The target is MazF, an mRNA interferase: the toxin half of a bacterial toxin–antitoxin pair, which cuts messenger RNA. The chain shown may be only one domain of it. The binder is a 64-residue minibinder. Nothing here was tested at the bench; the structures and every effect on binding are a model's predictions.

Target sequence: MPIFKQGDIVRVPFPYTDRDTRQRRPALVVSAGQIGENAALVWVVMITSAENRPSNGDVAIPDYVASGLPAPSVVRPVKIATVESRHVETIGKLSDSTVGVVLTQVRAQIEG

Starting binder sequence: MIIEKKTEIFKIKTKKELRKLLLKAVEELLELKKENPDSSFIITFEIEPDGKDVTVTMDIIREN

Predicted starting complex, target first:
């Protein structure tokens, strides 16, 4: 039985391309586990390349290799997805201190 | 494989409104999944640079 924890770095389906419908994108689990009826869902914040144009609140991932990522990356708190747990695949973990920074930015978006 | 994408833009006045939309998305996804067990759903919120416009995208994935 898969269990996802806040701070897990995962791949999620992101069928955004015209020709390749099986693309998966990295993301950070920010929910306190799995949510919804029968723990069917997770909230994630999308992760993108550090070479892309910055967005407000982006958080750099200090050791991306240790976190399971193939390239320098940032967590982007302005891009939040709700995804079915069955489609989520764990690839790594983010340090607790970096997770704390991300959660502060997410809270700034939804609580103030 | 068939992919449908639906996009809406919401203008929010408060952060409480954004939180409500996030929670509503959970409820809607669960309801859609119950009604369409062979489909997969992803709901993505993107907060635009103005801090008020939120783009909500739903991707609907049907096998075959």
């Amino acid at each position: 039985m898969p269990i996802f924890k806040q701070g897990d770095i995962v791949r999620v389906p992101f069928p955004y391309t015209d020709r390749d419908t099986r693309q998966r994108r990295p993301a950070l689990v920010v929910s306190a586990g799995q949510i919804g009826e029968n723990a069917a869902l997770v909230w994630v914040v999308m992760i993108t390349s550090a070479e892309n144009r910055p967005s407000n609140g982006d958080v750099a991932i200090p050791d991306y290799v240790a976190s399971g990522l193939p390239a320098p990356s940032v967590v982007r708190p302005v891009k939040i997805a709700t995804v079915e747990s069955r489609h989520v695949e764990t690839i790594g973990k983010l340090s607790d201190s970096t997770v704390g920074v991300v959660l502060t930015q997410v809270r700034a978006q939804i609580e103030g | 494989m068939i992919i449908e994408k639906k996009t809406e833009i919401f203008k929010i006045k408060t952060k409480k409104e954004l939180r409500k939309l996030l929670l509503k998305a959970v409820e809607e996804l669960l309801e859609l999944k119950k009604e369409n067990p062979d489909s997969s759903f992803i709901i993505t919120f993107e907060i635009e640079p103005d801090g008020k416009d939120v783009t909500v995208t739903m991707d609907i994935i049907r096998e075959n």

The site on MazF combines a nonpolar floor with a charged rim. L41 and W43 lie on one strand and K79 to E84 on another; the loop around P13, F14 and P15 borders them, as does the helical stretch from V106 to E111. Charges come from E37, K79, E84 and R86. In the starting design, the binder's helix 1 lay across L41, W43 and I110, while its strand 2 ran beside V78 to E84, joined to it by backbone hydrogen bonds. This design was the first "current lead", the reference for each substitution until another design replaced it.

## I43F

As a variant of the current lead, I43F was predicted to be an equally effective binder, and the lead stayed as it was. Residue 43 sits in the binder's strand 2, where I43 shared a backbone-to-backbone hydrogen bond with the target's T82. F43 kept it. Because that link does not depend on the side chain, the larger aromatic group probably had little to change.

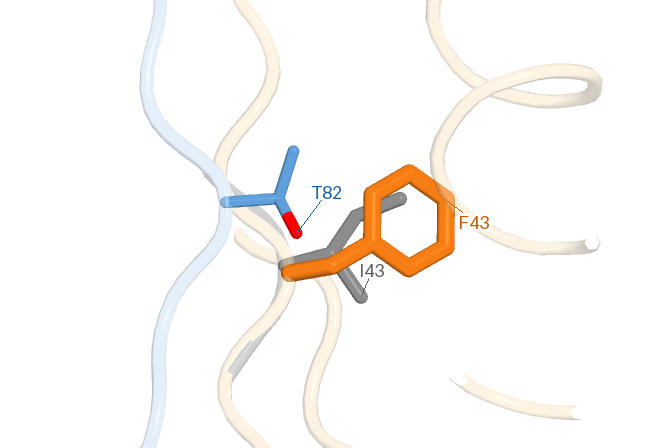
Close-up of I43F beside the target's T82, with the old side chain in gray, the new one in orange and the target in blue. In every panel, a dashed line is a polar contact in that particular model; the discussion ignores those that don't recur across predictions.

## V26E

With V26E, the binder was predicted to hold the target more loosely, and the substitution was dropped. V26, in the middle of helix 1, had rested against the target's L41 and W43. E26 still reached L41 but lost W43. A charged side chain is likely a poor match for this nonpolar patch.

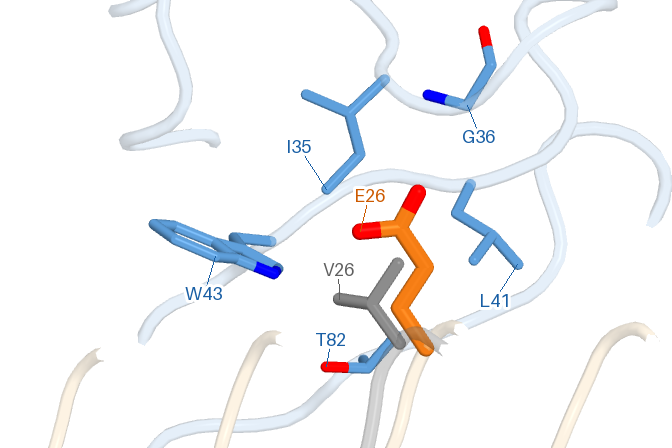
Close-up of V26E near the target's I35, G36, L41, W43 and T82.

## S39L

Against MazF, the S39L design was predicted to perform on par with the current lead, which was retained. Residue 39 lies in the loop before strand 2, and both S39 and L39 made only slight contact with the target's E84 and R86. The binder's I3 lost its contacts with P15 and T21, at no predicted cost. The extra nonpolar bulk seems to have found no partner.

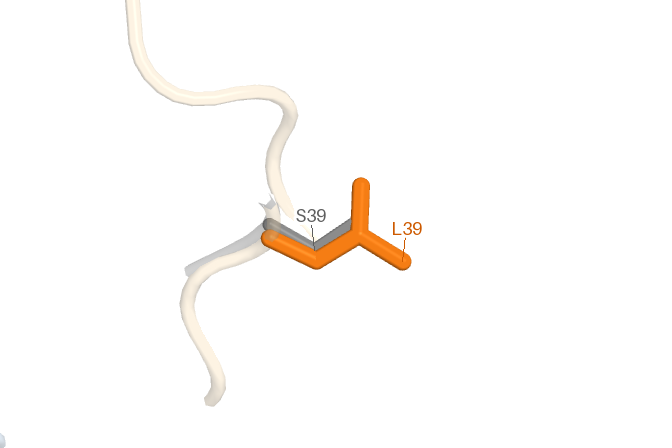
Close-up of S39L, with no target residue near enough to be drawn.

## I43M + F45L + E46R

Under I43M + F45L + E46R, the predicted affinity moved sharply downward, so the lead was unchanged. All three residues are in strand 2. M43 and L45 kept their backbone hydrogen bonds to T82 and I80, and M43 also touched T82's side chain. E46 had sat lightly beside V78 and K79; R46 stayed near V78 only. Placing a positive charge close to K79 may have hurt, but the three changes cannot be separated.

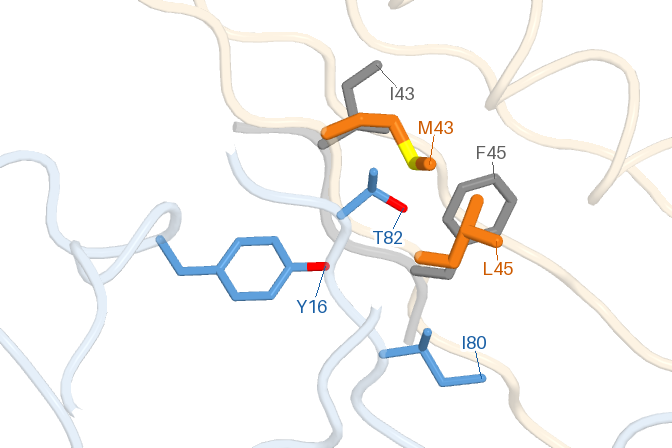
Close-up of I43M and F45L near the target's Y16, I80 and T82.

## K15P

As a variant of the current lead, K15P was predicted to be a stronger binder, and it became the new lead. Residue 15 is near the start of helix 1. K15 had hydrogen-bonded to the backbone of the target's A108 and lain along Q109 to G112. P15 gave up the hydrogen bond and Q109 but stayed against I110, E111 and G112. A compact, nonpolar residue may suit I110 better than a long charged one, though the shorter list of contacts does not itself explain the gain.

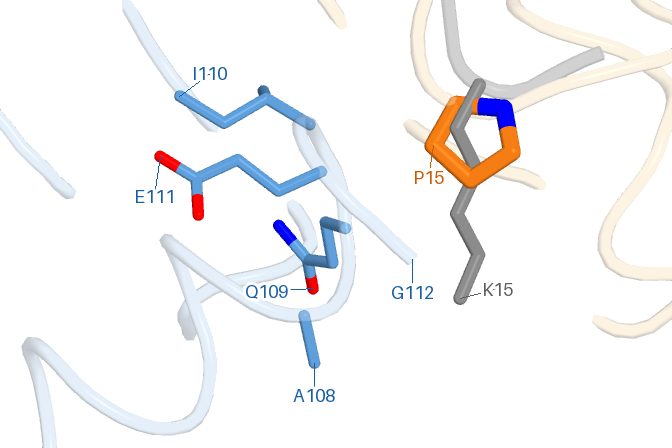
Close-up of K15P against the target's A108, Q109, I110, E111 and G112.

## P15K + I42A + I47F

With P15K + I42A + I47F, the binder was predicted to hold the target far more loosely, and the lead remained in place. K15 now touched only E111. In strand 2, I42 had met the target's P13, whereas A42 met F14. F47 kept the backbone pairing with V78 and added I80. Helix residues L22 and L23 lost I80 and W43 respectively. The small A42 probably covers less nonpolar surface, but no single change can be blamed.

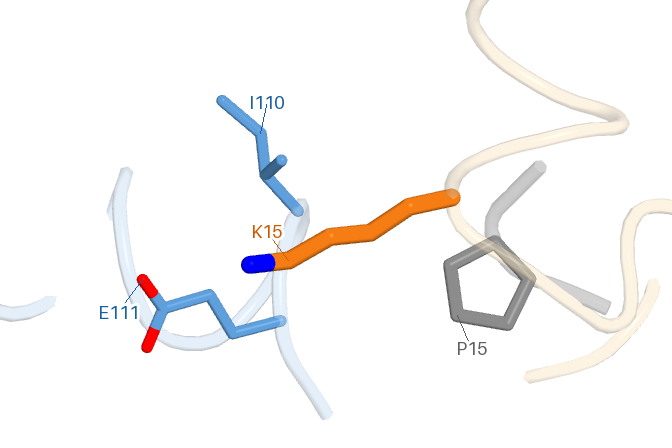
Close-up of P15K near the target's I110 and E111, with the old binder laid onto the new pose.

## K5R

Against MazF, the K5R design was predicted to perform worse than the current lead and was not adopted. Residue 5 is in the binder's strand 1, where K5 had only brushed the target's Y16. R5 hydrogen-bonded to the backbone of the target's P15, and the binder's E63 gained a salt bridge with R86 and a hydrogen bond to H87. L22 lost I80. These contacts, mostly gains, do not explain the result.

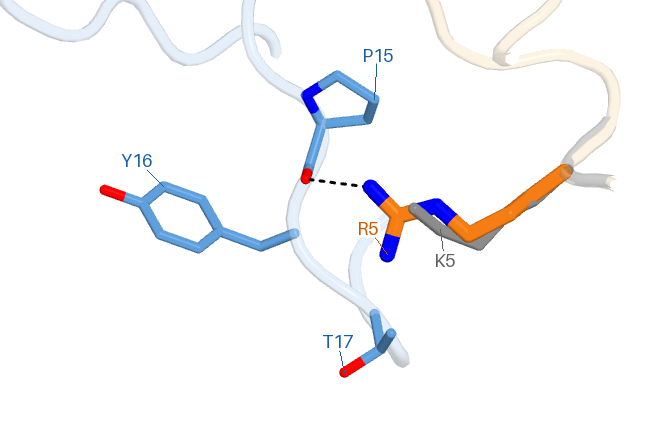
Close-up of K5R near the target's P15, Y16 and T17.

## S40K + F41H + F45R

Under S40K + F41H + F45R, the predicted affinity moved sharply downward, and the lead stood. S40, in the loop before strand 2, had hydrogen-bonded to the target's R86 and H87; F41 and F45 had made backbone hydrogen bonds to E84 and I80. The model could not place the new binder reliably, so its contacts cannot be read. Setting K40's positive charge near R86 is one likely problem among the three changes.

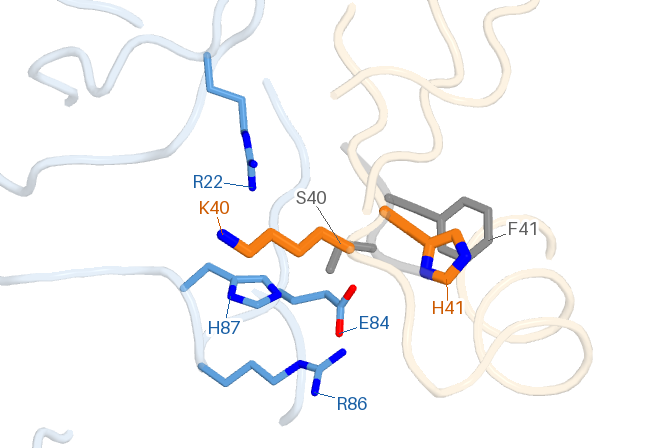
Close-up of S40K and F41H near the target's R22, E84, R86 and H87.

## E4K + E46D

As a variant of the current lead, E4K + E46D was predicted to be a weaker binder, and neither change was kept. Residue 4, in a loop, had no steady contact before or after. E46 had lain against the target's K79, and D46 formed a salt bridge with it. Elsewhere, R19 lost its hydrogen bond to the backbone of I110, and L22 lost I80. The new salt bridge looks favorable on charge alone, so the contacts leave the decline unexplained.

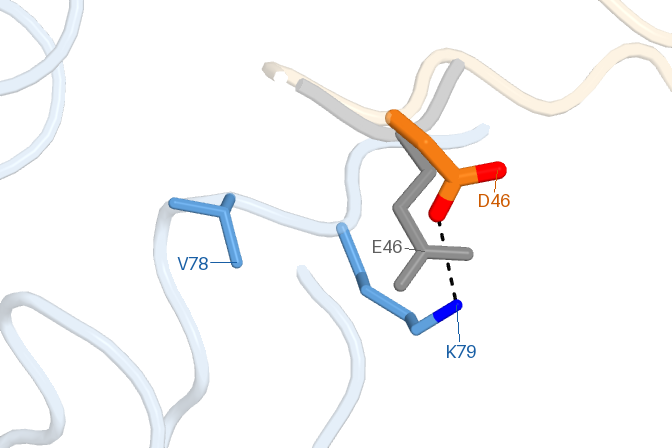
Close-up of E46D near the target's V78 and K79.

## K5R + P15K

With K5R + P15K, the binder was predicted to hold the target more loosely, so the lead kept its K5 and P15. R5 hydrogen-bonded to the backbone of the target's P15. K15 regained the hydrogen bond to A108's backbone and touched every residue from A108 to G112. More contacts did not bring a better prediction; burying part of a charged lysine may carry a cost that contact lists miss.

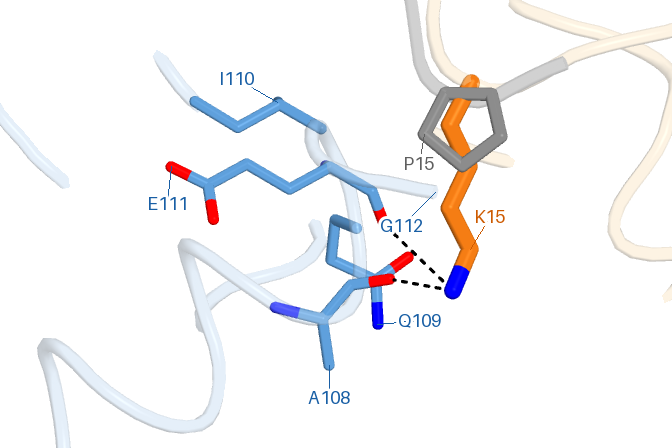
Close-up of P15K along the target's A108, Q109, I110, E111 and G112.

## I2L + E63I

Against MazF, the I2L + E63I design was predicted to perform better than the current lead, and it took over that role. Residue 2 had no steady contact in either form. E63, in a loop near the binder's C-terminus, had formed a salt bridge with the target's R22; I63 instead lay against P13. I12 gained I110, and L22 gained W43. Matching a nonpolar side chain to P13 may have helped, but the pair was not tested separately.

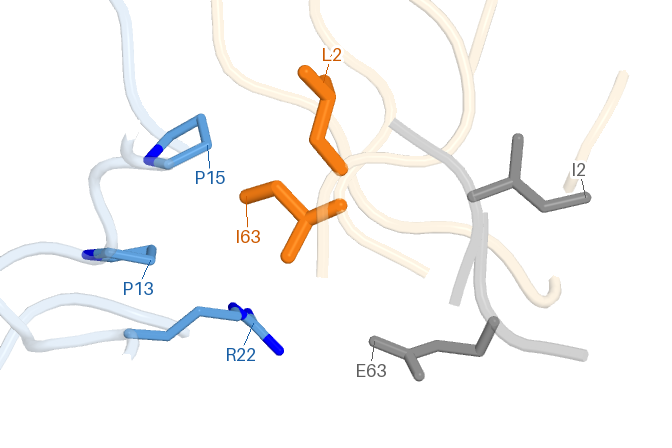
Close-up of I2L and E63I near the target's P13, P15 and R22, with the old binder laid onto the new pose.

## K5H + L22I + V54H

Under K5H + L22I + V54H, the predicted affinity moved sharply downward, leaving the lead as it was. H5 had no steady contact, and I22 kept L22's place against W43. In strand 3, V54 had rested on the target's I110; H54 touched Q109, I110 and E111 and hydrogen-bonded to the backbones of the first two. I12 lost I110. A polar ring may suit this nonpolar spot poorly despite its hydrogen bonds, though the changes came together.

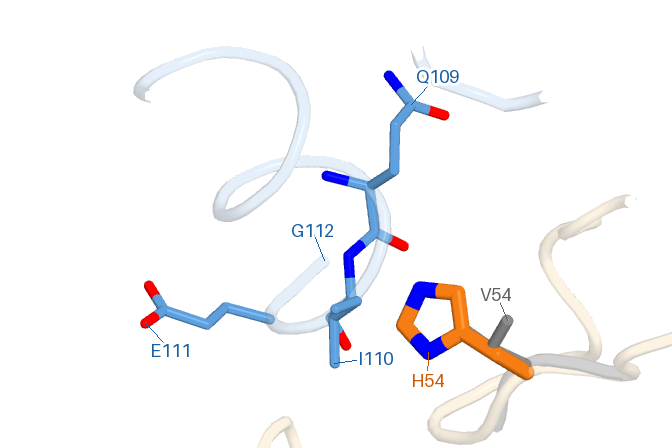
Close-up of V54H near the target's Q109, I110, E111 and G112.

## L30E + I43V + E46D

As a variant of the current lead, L30E + I43V + E46D was predicted to be a stronger binder, and all three changes were carried forward. In helix 1, L30 had covered the target's G36 and L41. E30 touched G36 and E37 and hydrogen-bonded to E37's backbone, despite the like charge nearby. The binder's K34 gained a salt bridge with E37. V43 kept the backbone pairing with T82, and D46 formed a salt bridge with K79. These opposite-charge pairings plausibly helped, but the share of each change is unknown.

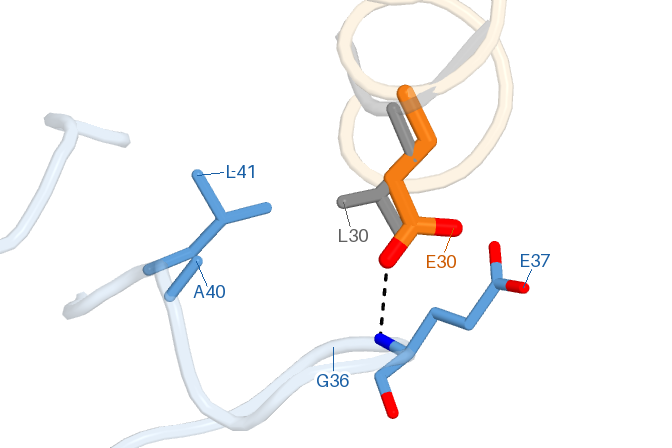
Close-up of L30E near the target's G36, E37, A40 and L41.

## L22V + E30H + F41R

With L22V + E30H + F41R, the binder was predicted to hold the target far more loosely, and the lead was retained. V22 still met W43, and H30 hydrogen-bonded to E37. R41 lost F41's backbone hydrogen bond to E84, while L23 and V26 both lost W43. Less nonpolar cover over W43 is consistent with the drop, but no one substitution can be singled out.

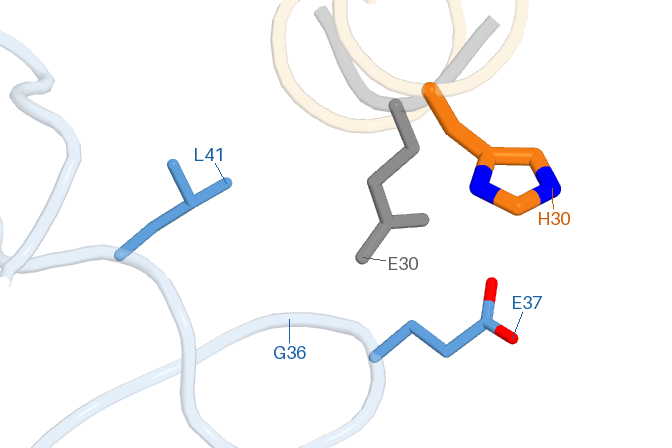
Close-up of E30H near the target's G36, E37 and L41.

## I12T + F45Q

Against MazF, the I12T + F45Q design was predicted to perform far worse than the current lead and was set aside. I12, in strand 1, had rested on the target's I110; T12 had no steady contact. Q45 kept the backbone pairing with I80 but lost F45's side-chain contact with it. Both changes put polar groups where nonpolar ones had met isoleucines, a likely reason for the loss.

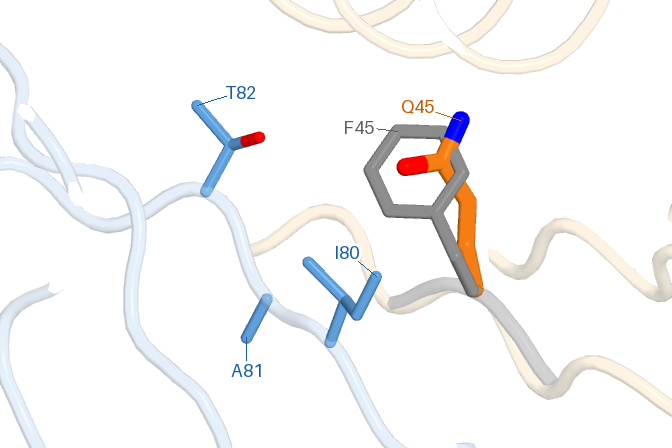
Close-up of F45Q near the target's I80, A81 and T82.

## K13W + D46Y

Under K13W + D46Y, the predicted affinity moved sharply downward, and the lead did not change. Residue 13, in the loop before helix 1, stayed only marginally in touch with I110. Y46 lay against V78 and K79 but, being uncharged, could not keep D46's salt bridge with K79. K34 also lost its salt bridge with E37. The lost charge pairing may account for part of the decline.

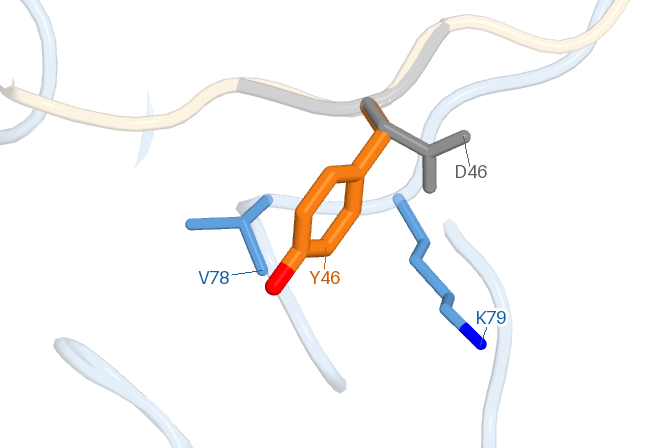
Close-up of D46Y near the target's V78 and K79.

## L22F + L23M + I47R

As a variant of the current lead, L22F + L23M + I47R was predicted to be a far weaker binder, and it was rejected. F22 left W43 for I80 and I110, while M23 stayed on W43. R47 kept the backbone pairing with V78 and also touched Q109. P15 lost R107 and E111, and L18 lost I110. The bulkier F22 may have disturbed the helix's fit, but the three changes cannot be told apart.

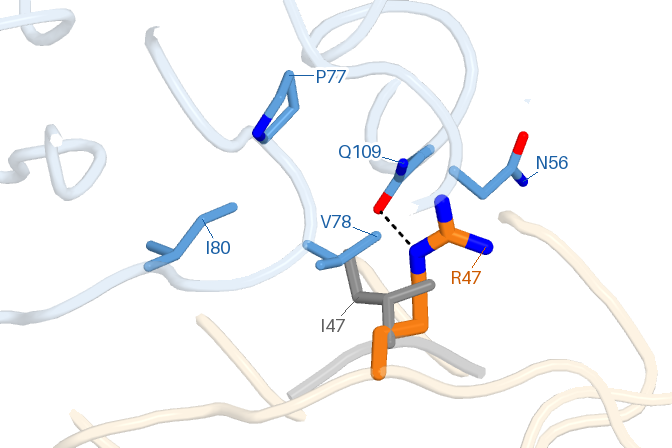
Close-up of I47R near the target's N56, P77, V78, I80 and Q109.

## The best design

The best design overall was the one carrying K15P, I2L, E63I, L30E, I43V and E46D. It was predicted to bind far better than the starting design, with a confidently modelled interface.

Final binder sequence: MLIEKKTEIFKIKTPKELRKLLLKAVEELEELKKENPDSSFIVTFDIEPDGKDVTVTMDIIRIN

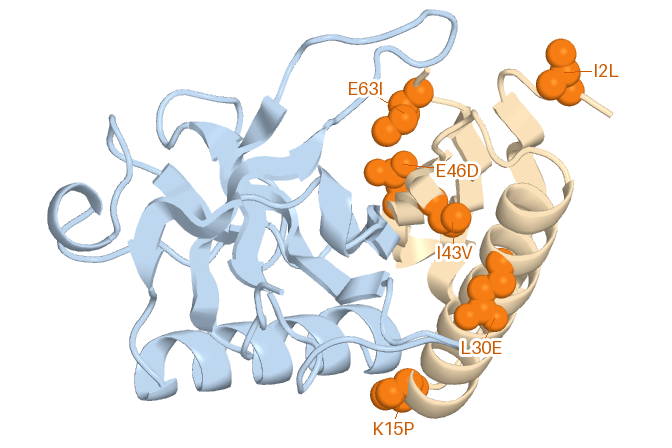
The whole final complex, with the target in pale blue, the binder in pale orange and the side chains that differ from the start as orange spheres.

## What this site wants from a binder

The predictions favor a nonpolar helix face over L41 and W43, supplied by L22, L23, V26 and L29. V26E, tried alone, is the clearest warning against charge there. At L22, the isoleucine, valine and phenylalanine variants all appeared in losing combinations, so leucine is the safer choice. Near I110, the predictions favor nonpolar I12, P15, L18 and V54; only the proline's benefit was isolated.

Strand 2 should keep its backbone pairing with V78, I80 and T82, though pairing alone did not rescue designs with other faults. Position 43 accepted phenylalanine, and valine was part of a winning set. F45 is best left nonpolar, and I63 appears to suit P13.

Charge should be matched locally: D46 to K79, K33 to E84 and K34 to E37. Aspartate at 46 appeared in both a losing and a winning combination, so its own value remains uncertain, but arginine and tyrosine there came only with large predicted losses. E30 belonged to a winning set despite its closeness to E37. S40 suits R86 and H87, where an added positive charge is a risk. K5 is best left alone: arginine was predicted to be worse even by itself. Above all, a new hydrogen bond or salt bridge should not be taken as proof of a better design.